Q: How does a binder hold on to a helical surface where acidic side chains lie among serines, an arginine and nonpolar patches? The target is the bacterial S23 ribosomal protein and the binder is a nanobody, each numbered sequentially along its chain.

Target: MGYRGFRDLKVYQLSYRLFLEIFDLTKNFPKEELYSLTDQIRRSSRSVPANIAEAWRKRKYPKSFVSKLIDLLSEESETEVWLDYSKDLNYKTKEKYKYFIQKYDEVARMLSSMIENPQKFCY

Starting nanobody: QVQLQESGGGSVQAGGSLRLSCVASGSFLFIKFMDWYRQAPGKQRELVAGIFRSGSETYGDFVKGRFTISRDNAKNTVYLQMDSLKPEDTAVYYCAALVFEIGSHIRRYWGHGTQVTVSS

This is the structural model for those sequences.
């Protein structure tokens, strides 16, 4: 099956859902984190689906496409760092932490596959 | 600033077993996943197995339950237990890792490889 737009990508759909779930999760973080941890995790989690859209526009240029996907992996990994911090500070249950880490592993697997086989998406 | 060192390769008779190890060393925040690849002469490198930060595992289709990936997080080491080896498993086996480094860099590293030879 071909891809008609970036919204058809499973990696976009999952990362978009995760950004929404991160927003809901962080509503319960302490107010002192509003301009620190909360701000940081919301920024990094939103950057993932937004940068997938940007990478999609670069499919004519495989090196640019791959470079942007590597940036996405960095943002996804940064989101996991913030999840680690929120777990260590006891802002969420261990069950929710494990859920998010597993879902972000799925995002990373999909991005890595795209980086290894860019010809499937580029023209 | 990450190094991957494979060990455990060698020669074995068909039907035998080998256990490969890969140790990651250096400066990093965490390893996203570690994989084993293999490459036989004249063939393309192919994924054998991978293990994610979550502990989830993936295997190449040809493995069919013969190989098992595992890890020891305290030692930053991943293992590949290879059972019921066949001559077609003869290849150089490479460890690879996707690493989130200090300074927010994501980078892929490769080991130098270890030879596995399976004789009939």
């Amino acid at each position: 099956m071909g891809y008609r737009g970036f919204r058809d990508l499973k990696v976009y759909q999952l990362s978009y859902r995760l950004f929404l779930e991160i927003f809901d999760l962080t509503k319960n973080f302490p107010k002192e984190e509003l301009y620190s941890l909360t701000d940081q995790i919301r920024r990094s989690s939103r950057s993932v689906p937004a940068n997938i859209a940007e990478a999609w526009r670069k499919r004519k240029y495989p090196k640019s496409f791959v470079s942007k996907l590597i940036d996405l992996l960095s943002e996804e990994s940064e989101t996991e760092v913030w999840l680690d911090y929120s777990k260590d500070l006891n802002y969420k249950t261990k069950e929710k932490y494990k859920y998010f880490i597993q879902k972000y592993d799925e995002v990373a697997r999909m991005l890595s596959s795209m980086i290894e086989n860019p010809q499937k998406f580029c023209y | 600033q990450v190094q991957l060192q494979e060990s455990g390769g060698g020669s074995v008779q068909a039907g035998g077993s080998l256990r490969l190890s890969c140790v990651a060393s250096g400066s990093f925040l965490f390893i996203k996943f570690m994989d084993w690849y293999r490459q036989a002469p004249g063939k393309q490198r192919e994924l054998v197995a991978g293990i994610f930060r979550s502990g989830s595992e993936t295997y190449g289709d040809f493995v069919k339950g013969r190989f098992t990936i595992s890890r020891d997080n305290a030692k930053n080491t991943v293992y590949l237990q290879m059972d019921s080896l066949k001559p077609e498993d003869t290849a150089v086996y490479y460890c690879a890792a996707l690493v989130f480094e200090i300074g927010s860099h994501i980078r892929r590293y490769w080991g130098h490889g270890t030879q596995v030879t399976v004789s009939s």

A: It has to fit the helices while compensating any charged groups it shields from water. All structures and outcomes here are computed predictions, plausible but untested by experiment.

Q: The starting design is our parent, and each improvement replaces it. Binder R53, in CDR2, forms salt bridges with target E80 and D84. What does R53W do?

A: Predicted binding is reduced, and the candidate has no reliable pose. Tryptophan probably cannot make up for the missing positive charge.

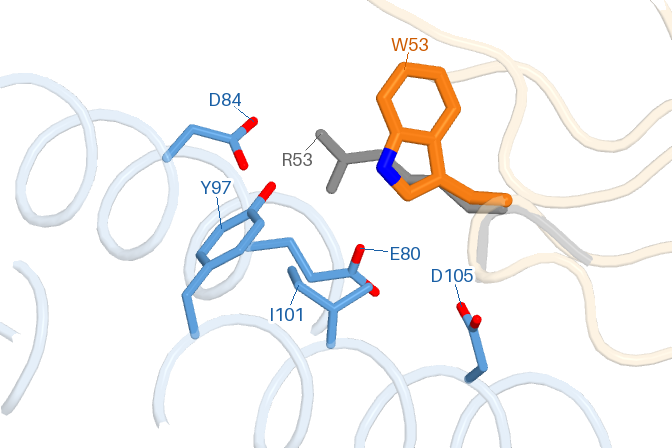
R53W is laid onto the parent's pose, with the old side chain gray, the new one orange and target residues, including E80 and D84, blue. Dashes in these pictures mark polar contacts in a single prediction; only those that persist from model to model count as bonds in the text.

Q: And R53Q, facing the same acids?

A: A predicted loss, with uncertain placement. Glutamine can donate hydrogen bonds, but these may be a poor substitute for salt bridges.

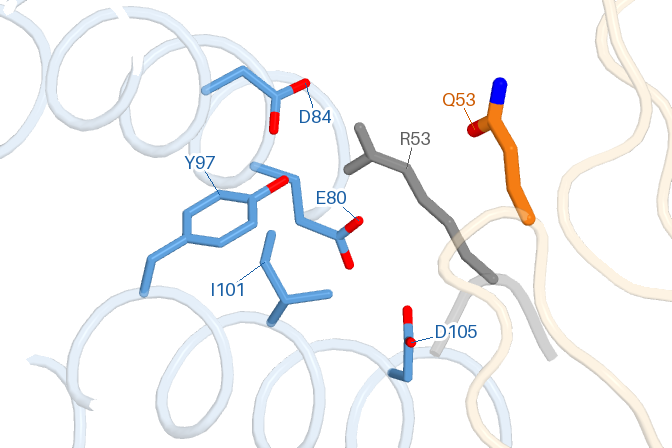
R53Q is shown with target E80, D84 and Y97.

Q: In CDR3, binder F100 lies against target S74, S77, E78 and V81. What about F100A?

A: Predicted binding falls, and no clear pose emerges. A methyl group presumably covers too little of the helix.

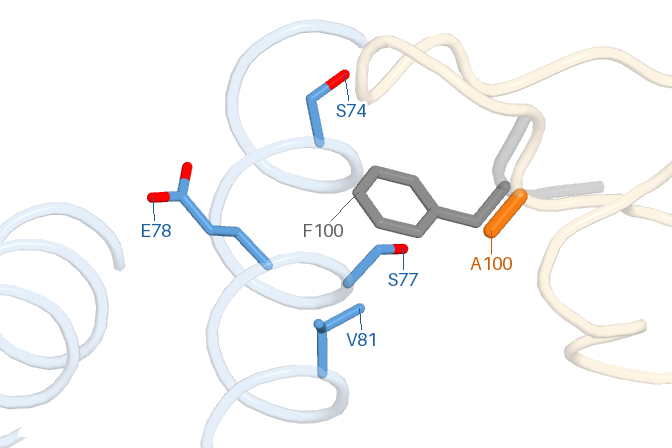
F100A is shown with target S74, S77, E78 and V81.

Q: What if R53Y puts a phenol by target E80 and D84?

A: Binding is predicted to weaken. The new contacts are uncertain, but a neutral hydroxyl seems not to replace arginine's charge.

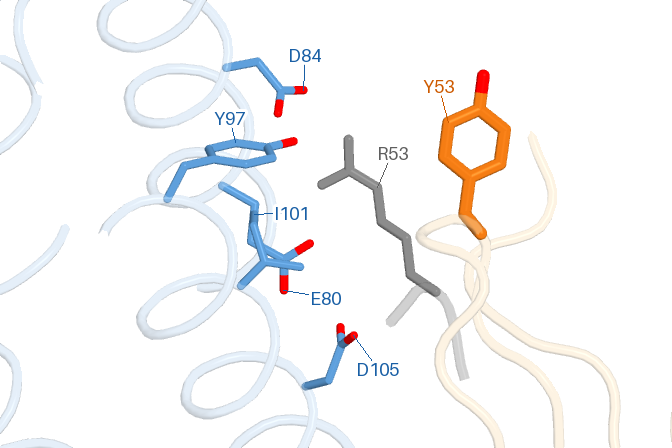
R53Y appears with target E80, D84 and Y97.

Q: Binder I106, in CDR3, rests on target I70, L73 and S74. How does I106K fare?

A: It brings a predicted loss and no dependable pose. Burying a charge on this largely nonpolar patch is probably costly.

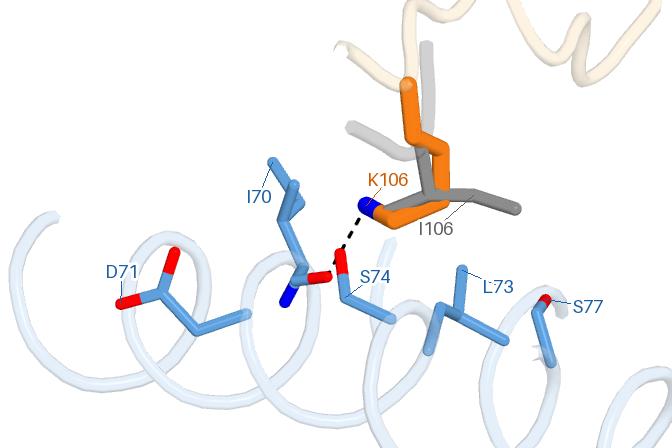
I106K appears with target I70, D71, L73 and S74.

Q: And I106Y on that patch?

A: Predicted binding is reduced. The placement is unresolved, though the ring may be too bulky.

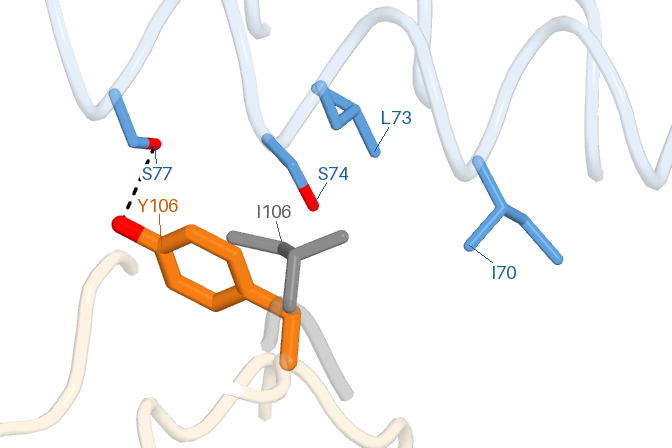
I106Y is shown with target I70, L73 and S74.

Q: What does I106A do there?

A: Predicted binding is about unchanged, so the parent stays. Alanine loses target I70, keeps L73 and S74, and makes a backbone hydrogen bond to S74. Binder Y37 also meets target E116. These additions may offset the lost packing.

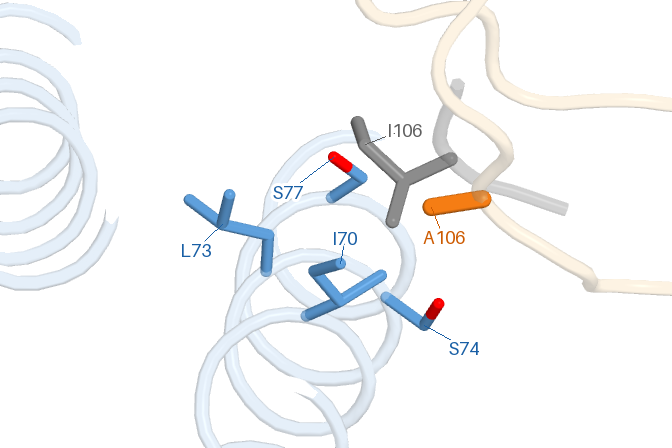
I106A is shown with target I70, L73 and S74.

Q: R53L swaps the partner of target E80 and D84 for a branched hydrocarbon. What follows?

A: A predicted loss, without a settled pose. Every replacement tried here is neutral, which suggests that this parent depends on the charge.

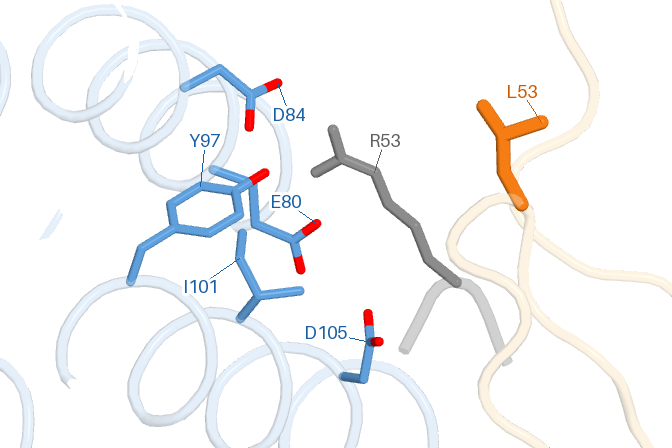
R53L appears with target E80, D84 and I101.

Q: Binder S54, in CDR2, touches target Q102 and has backbone and side-chain hydrogen bonds to D105. What about S54N?

A: Modelled binding is reduced, and the arrangement is uncertain. Asparagine's longer side chain may not fit the geometry of serine's bonds.

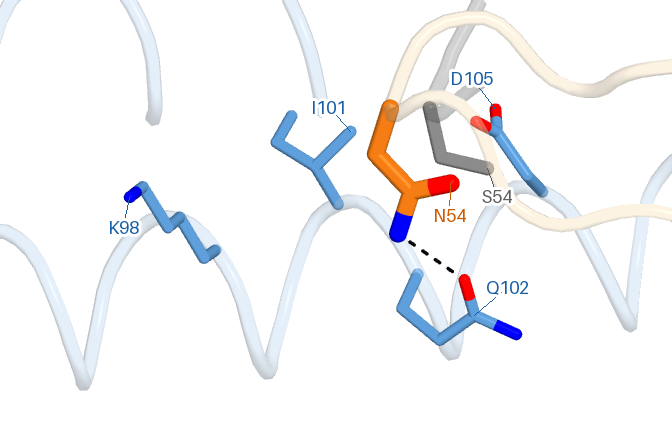
S54N appears with target I101, Q102 and D105.

Q: How about I106H, where isoleucine meets target I70, L73 and S74?

A: Predicted binding drops. There is no trustworthy pose to inspect, but a polar ring plausibly suits that patch poorly.

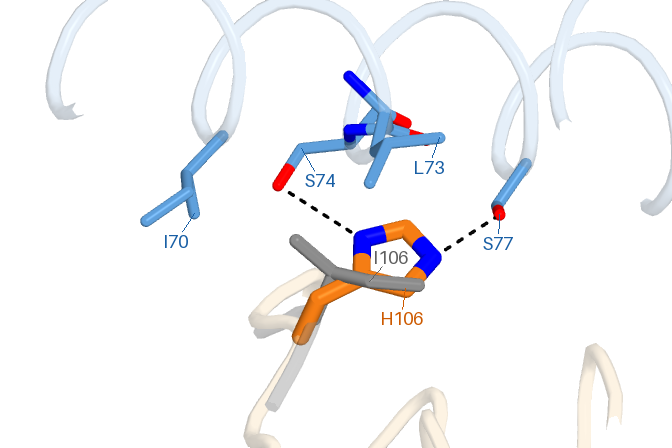
I106H is shown with target I70, L73 and S74.

Q: Binder K32, in CDR1, forms salt bridges with target E76 and E80 and touches A108. What does K32D do?

A: The result is a predicted loss, with no convincing placement. Reversing the charge probably turns attraction into repulsion.

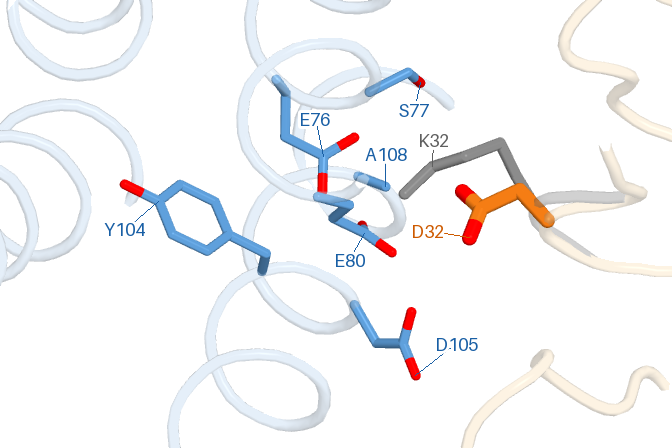
K32D is laid onto the parent's pose, with target E76, E80 and A108.

Q: And F100T, replacing the ring that lies along target S74, S77, E78 and V81?

A: Predicted binding is reduced, and the contacts are unclear. Like alanine, threonine may be too small to replace that broad surface.

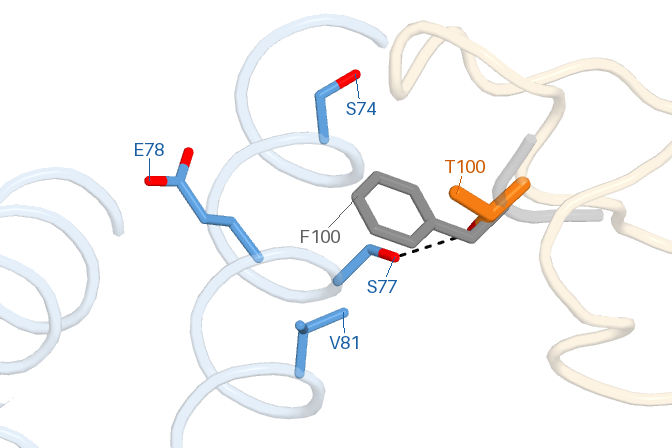
F100T appears with target S74, S77, E78 and V81.

Q: What happens with I106Q, at the contact with target I70, L73 and S74?

A: Another predicted loss, again without a reliable pose. The amide probably finds too few partners to repay giving up water.

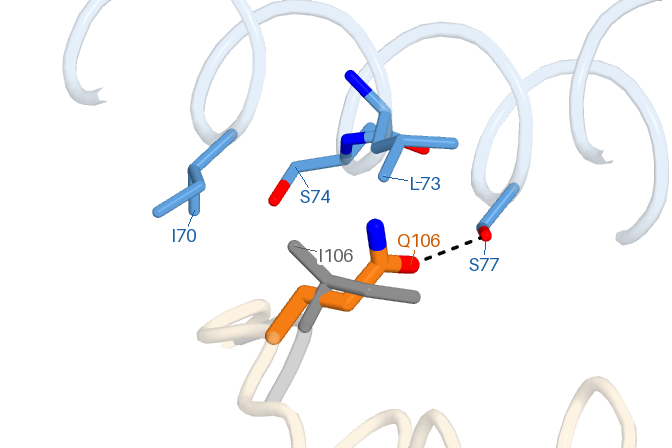
I106Q appears with target I70, L73 and S74.

Q: And I106V at the same contact?

A: Predicted binding is improved, and this candidate becomes the parent. Valine keeps target L73 and S74, while binder K32 gains packing and a hydrogen bond with target S77. A slightly smaller hydrocarbon may let the nanobody settle better while retaining more surface than alanine.

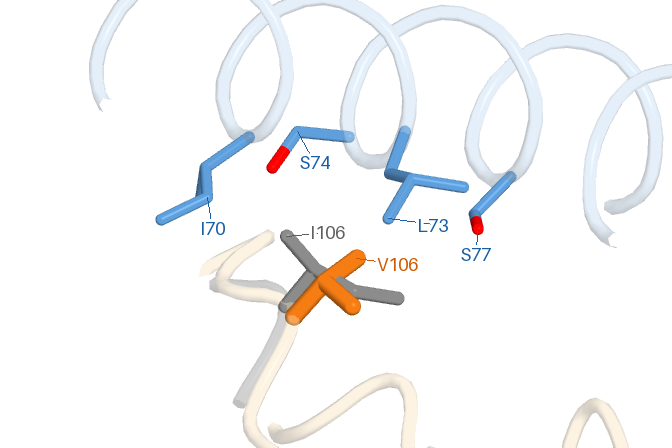
I106V is shown with target I70, L73, S74 and S77.

Q: In this parent, binder F30 in CDR1 leans on target S77. What does F30Y change?

A: Predicted binding stays about level, so the edit is dropped. Tyrosine keeps the contact and adds a hydrogen bond to the backbone of S77, perhaps merely replacing one to water.

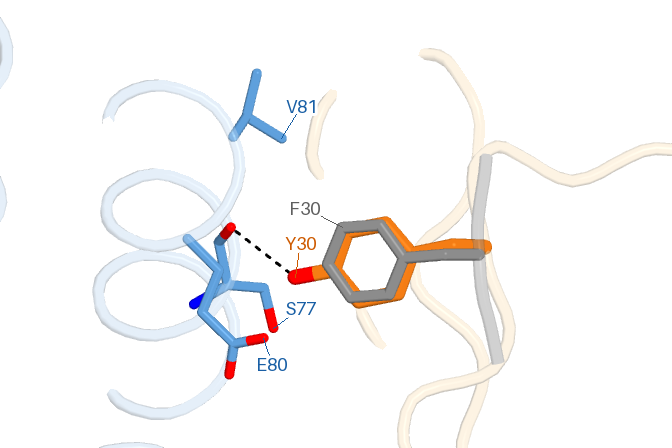
F30Y is shown with target S77, E80 and V81.

Q: Binder F52, in CDR2, sits against target D105 and R109. What about F52G?

A: It gives a large predicted gain and joins I106V in the parent. Glycine only grazes D105, and the nanobody shifts. Binder F33 moves from target S112 to D105, binder S54 reaches target I101, and binder L98 meets target S112. Binder K32 loses its packing on target S77, and binder R53 its salt bridge to target E80. Removing the ring, or loosening the backbone, may allow a better overall fit.

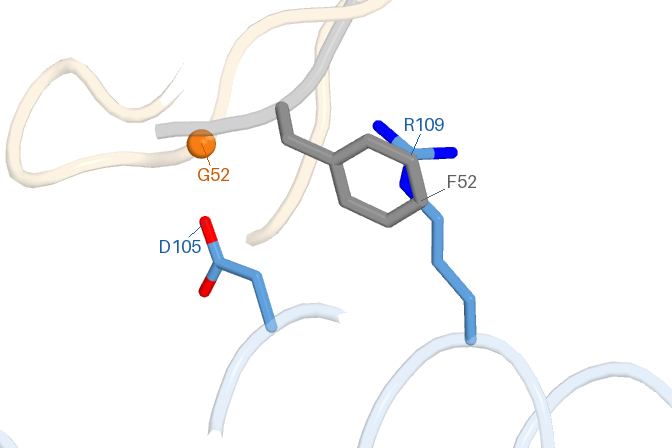
F52G appears with target D105 and R109.

Q: Binder V106 now touches target I70 and L73. How does V106P fare?

A: Predicted binding is essentially unchanged, and valine stays. Proline keeps those contacts and adds target I115. Binder I102 meets target S74 and S77, and binder G103 makes a backbone hydrogen bond to S74, but binder L98 leaves target S112. A compact nonpolar residue seems tolerated, though the added contacts bring no clear benefit.

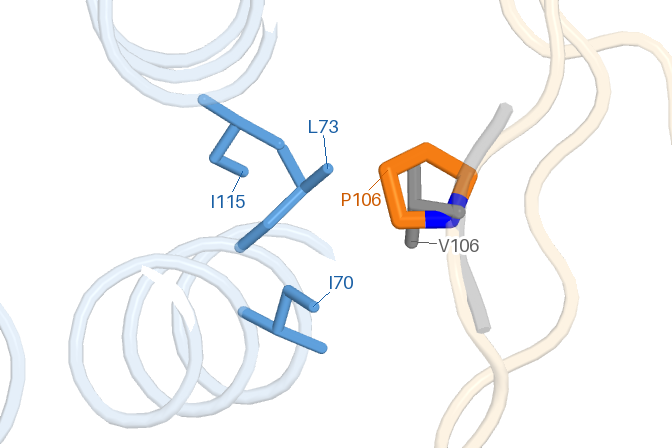
V106P appears with target I70, L73 and I115.

Q: Binder T58, in CDR2, only brushes target R109. What does T58I do?

A: Predicted binding improves, and the edit is kept. Isoleucine lies against R109, probably along the hydrocarbon part of its side chain. Binder K32 also gains a salt bridge with target D105, which may contribute.

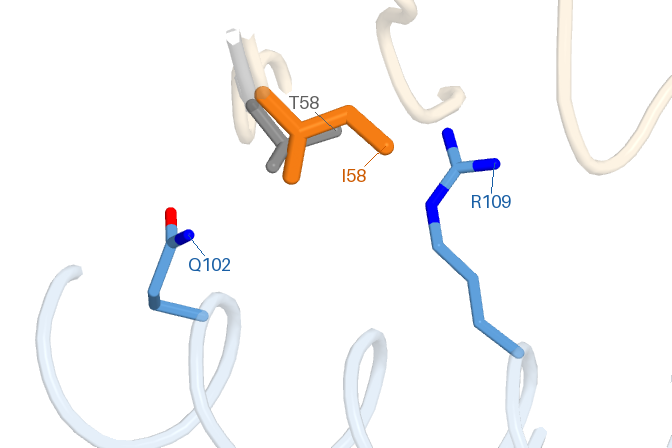
T58I is shown with target Q102 and R109.

Q: Which design is best overall?

A: F52G+T58I+I106V, whose predicted binding is greatly improved over the start and whose modelled interface is well defined.

Final nanobody: QVQLQESGGGSVQAGGSLRLSCVASGSFLFIKFMDWYRQAPGKQRELVAGIGRSGSEIYGDFVKGRFTISRDNAKNTVYLQMDSLKPEDTAVYYCAALVFEIGSHVRRYWGHGTQVTVSS

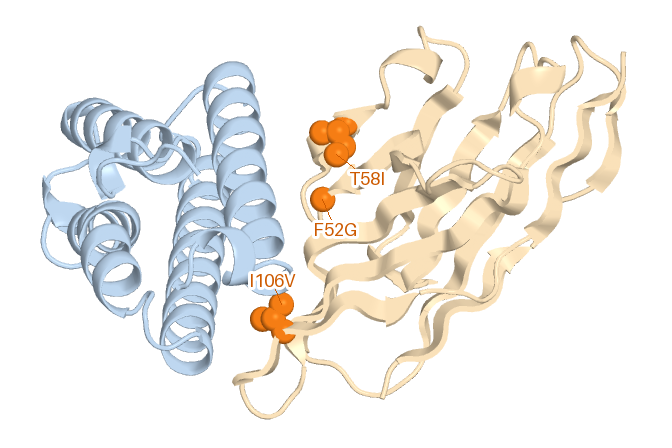
The final complex is shown with the target pale blue, the binder pale orange and the side chains that differ from the start as orange spheres.

Q: So what does this target want from a binder?

A: The predictions favor complementary charges: binder K32 among target E76, E80 and D105, binder D35 against target R109, and binder R108 against target E116. Nonpolar packing surrounds them, with binder F33 on target D105, A108 and R109, binder I58 on target R109, and binder L98 on target S112. Near target L73, they favor a broad ring at binder position 100 and a compact hydrocarbon at 106. At binder position 52, glycine is preferred to phenylalanine.

In the starting pose, they disfavor an acid at binder position 32, small residues at 100, and charged, polar or aromatic ones at 106. That pose also prefers binder S54 to asparagine and R53 to every neutral replacement tried. R53 is not among the final interface's main contacts, however, so its value may depend on how the nanobody sits.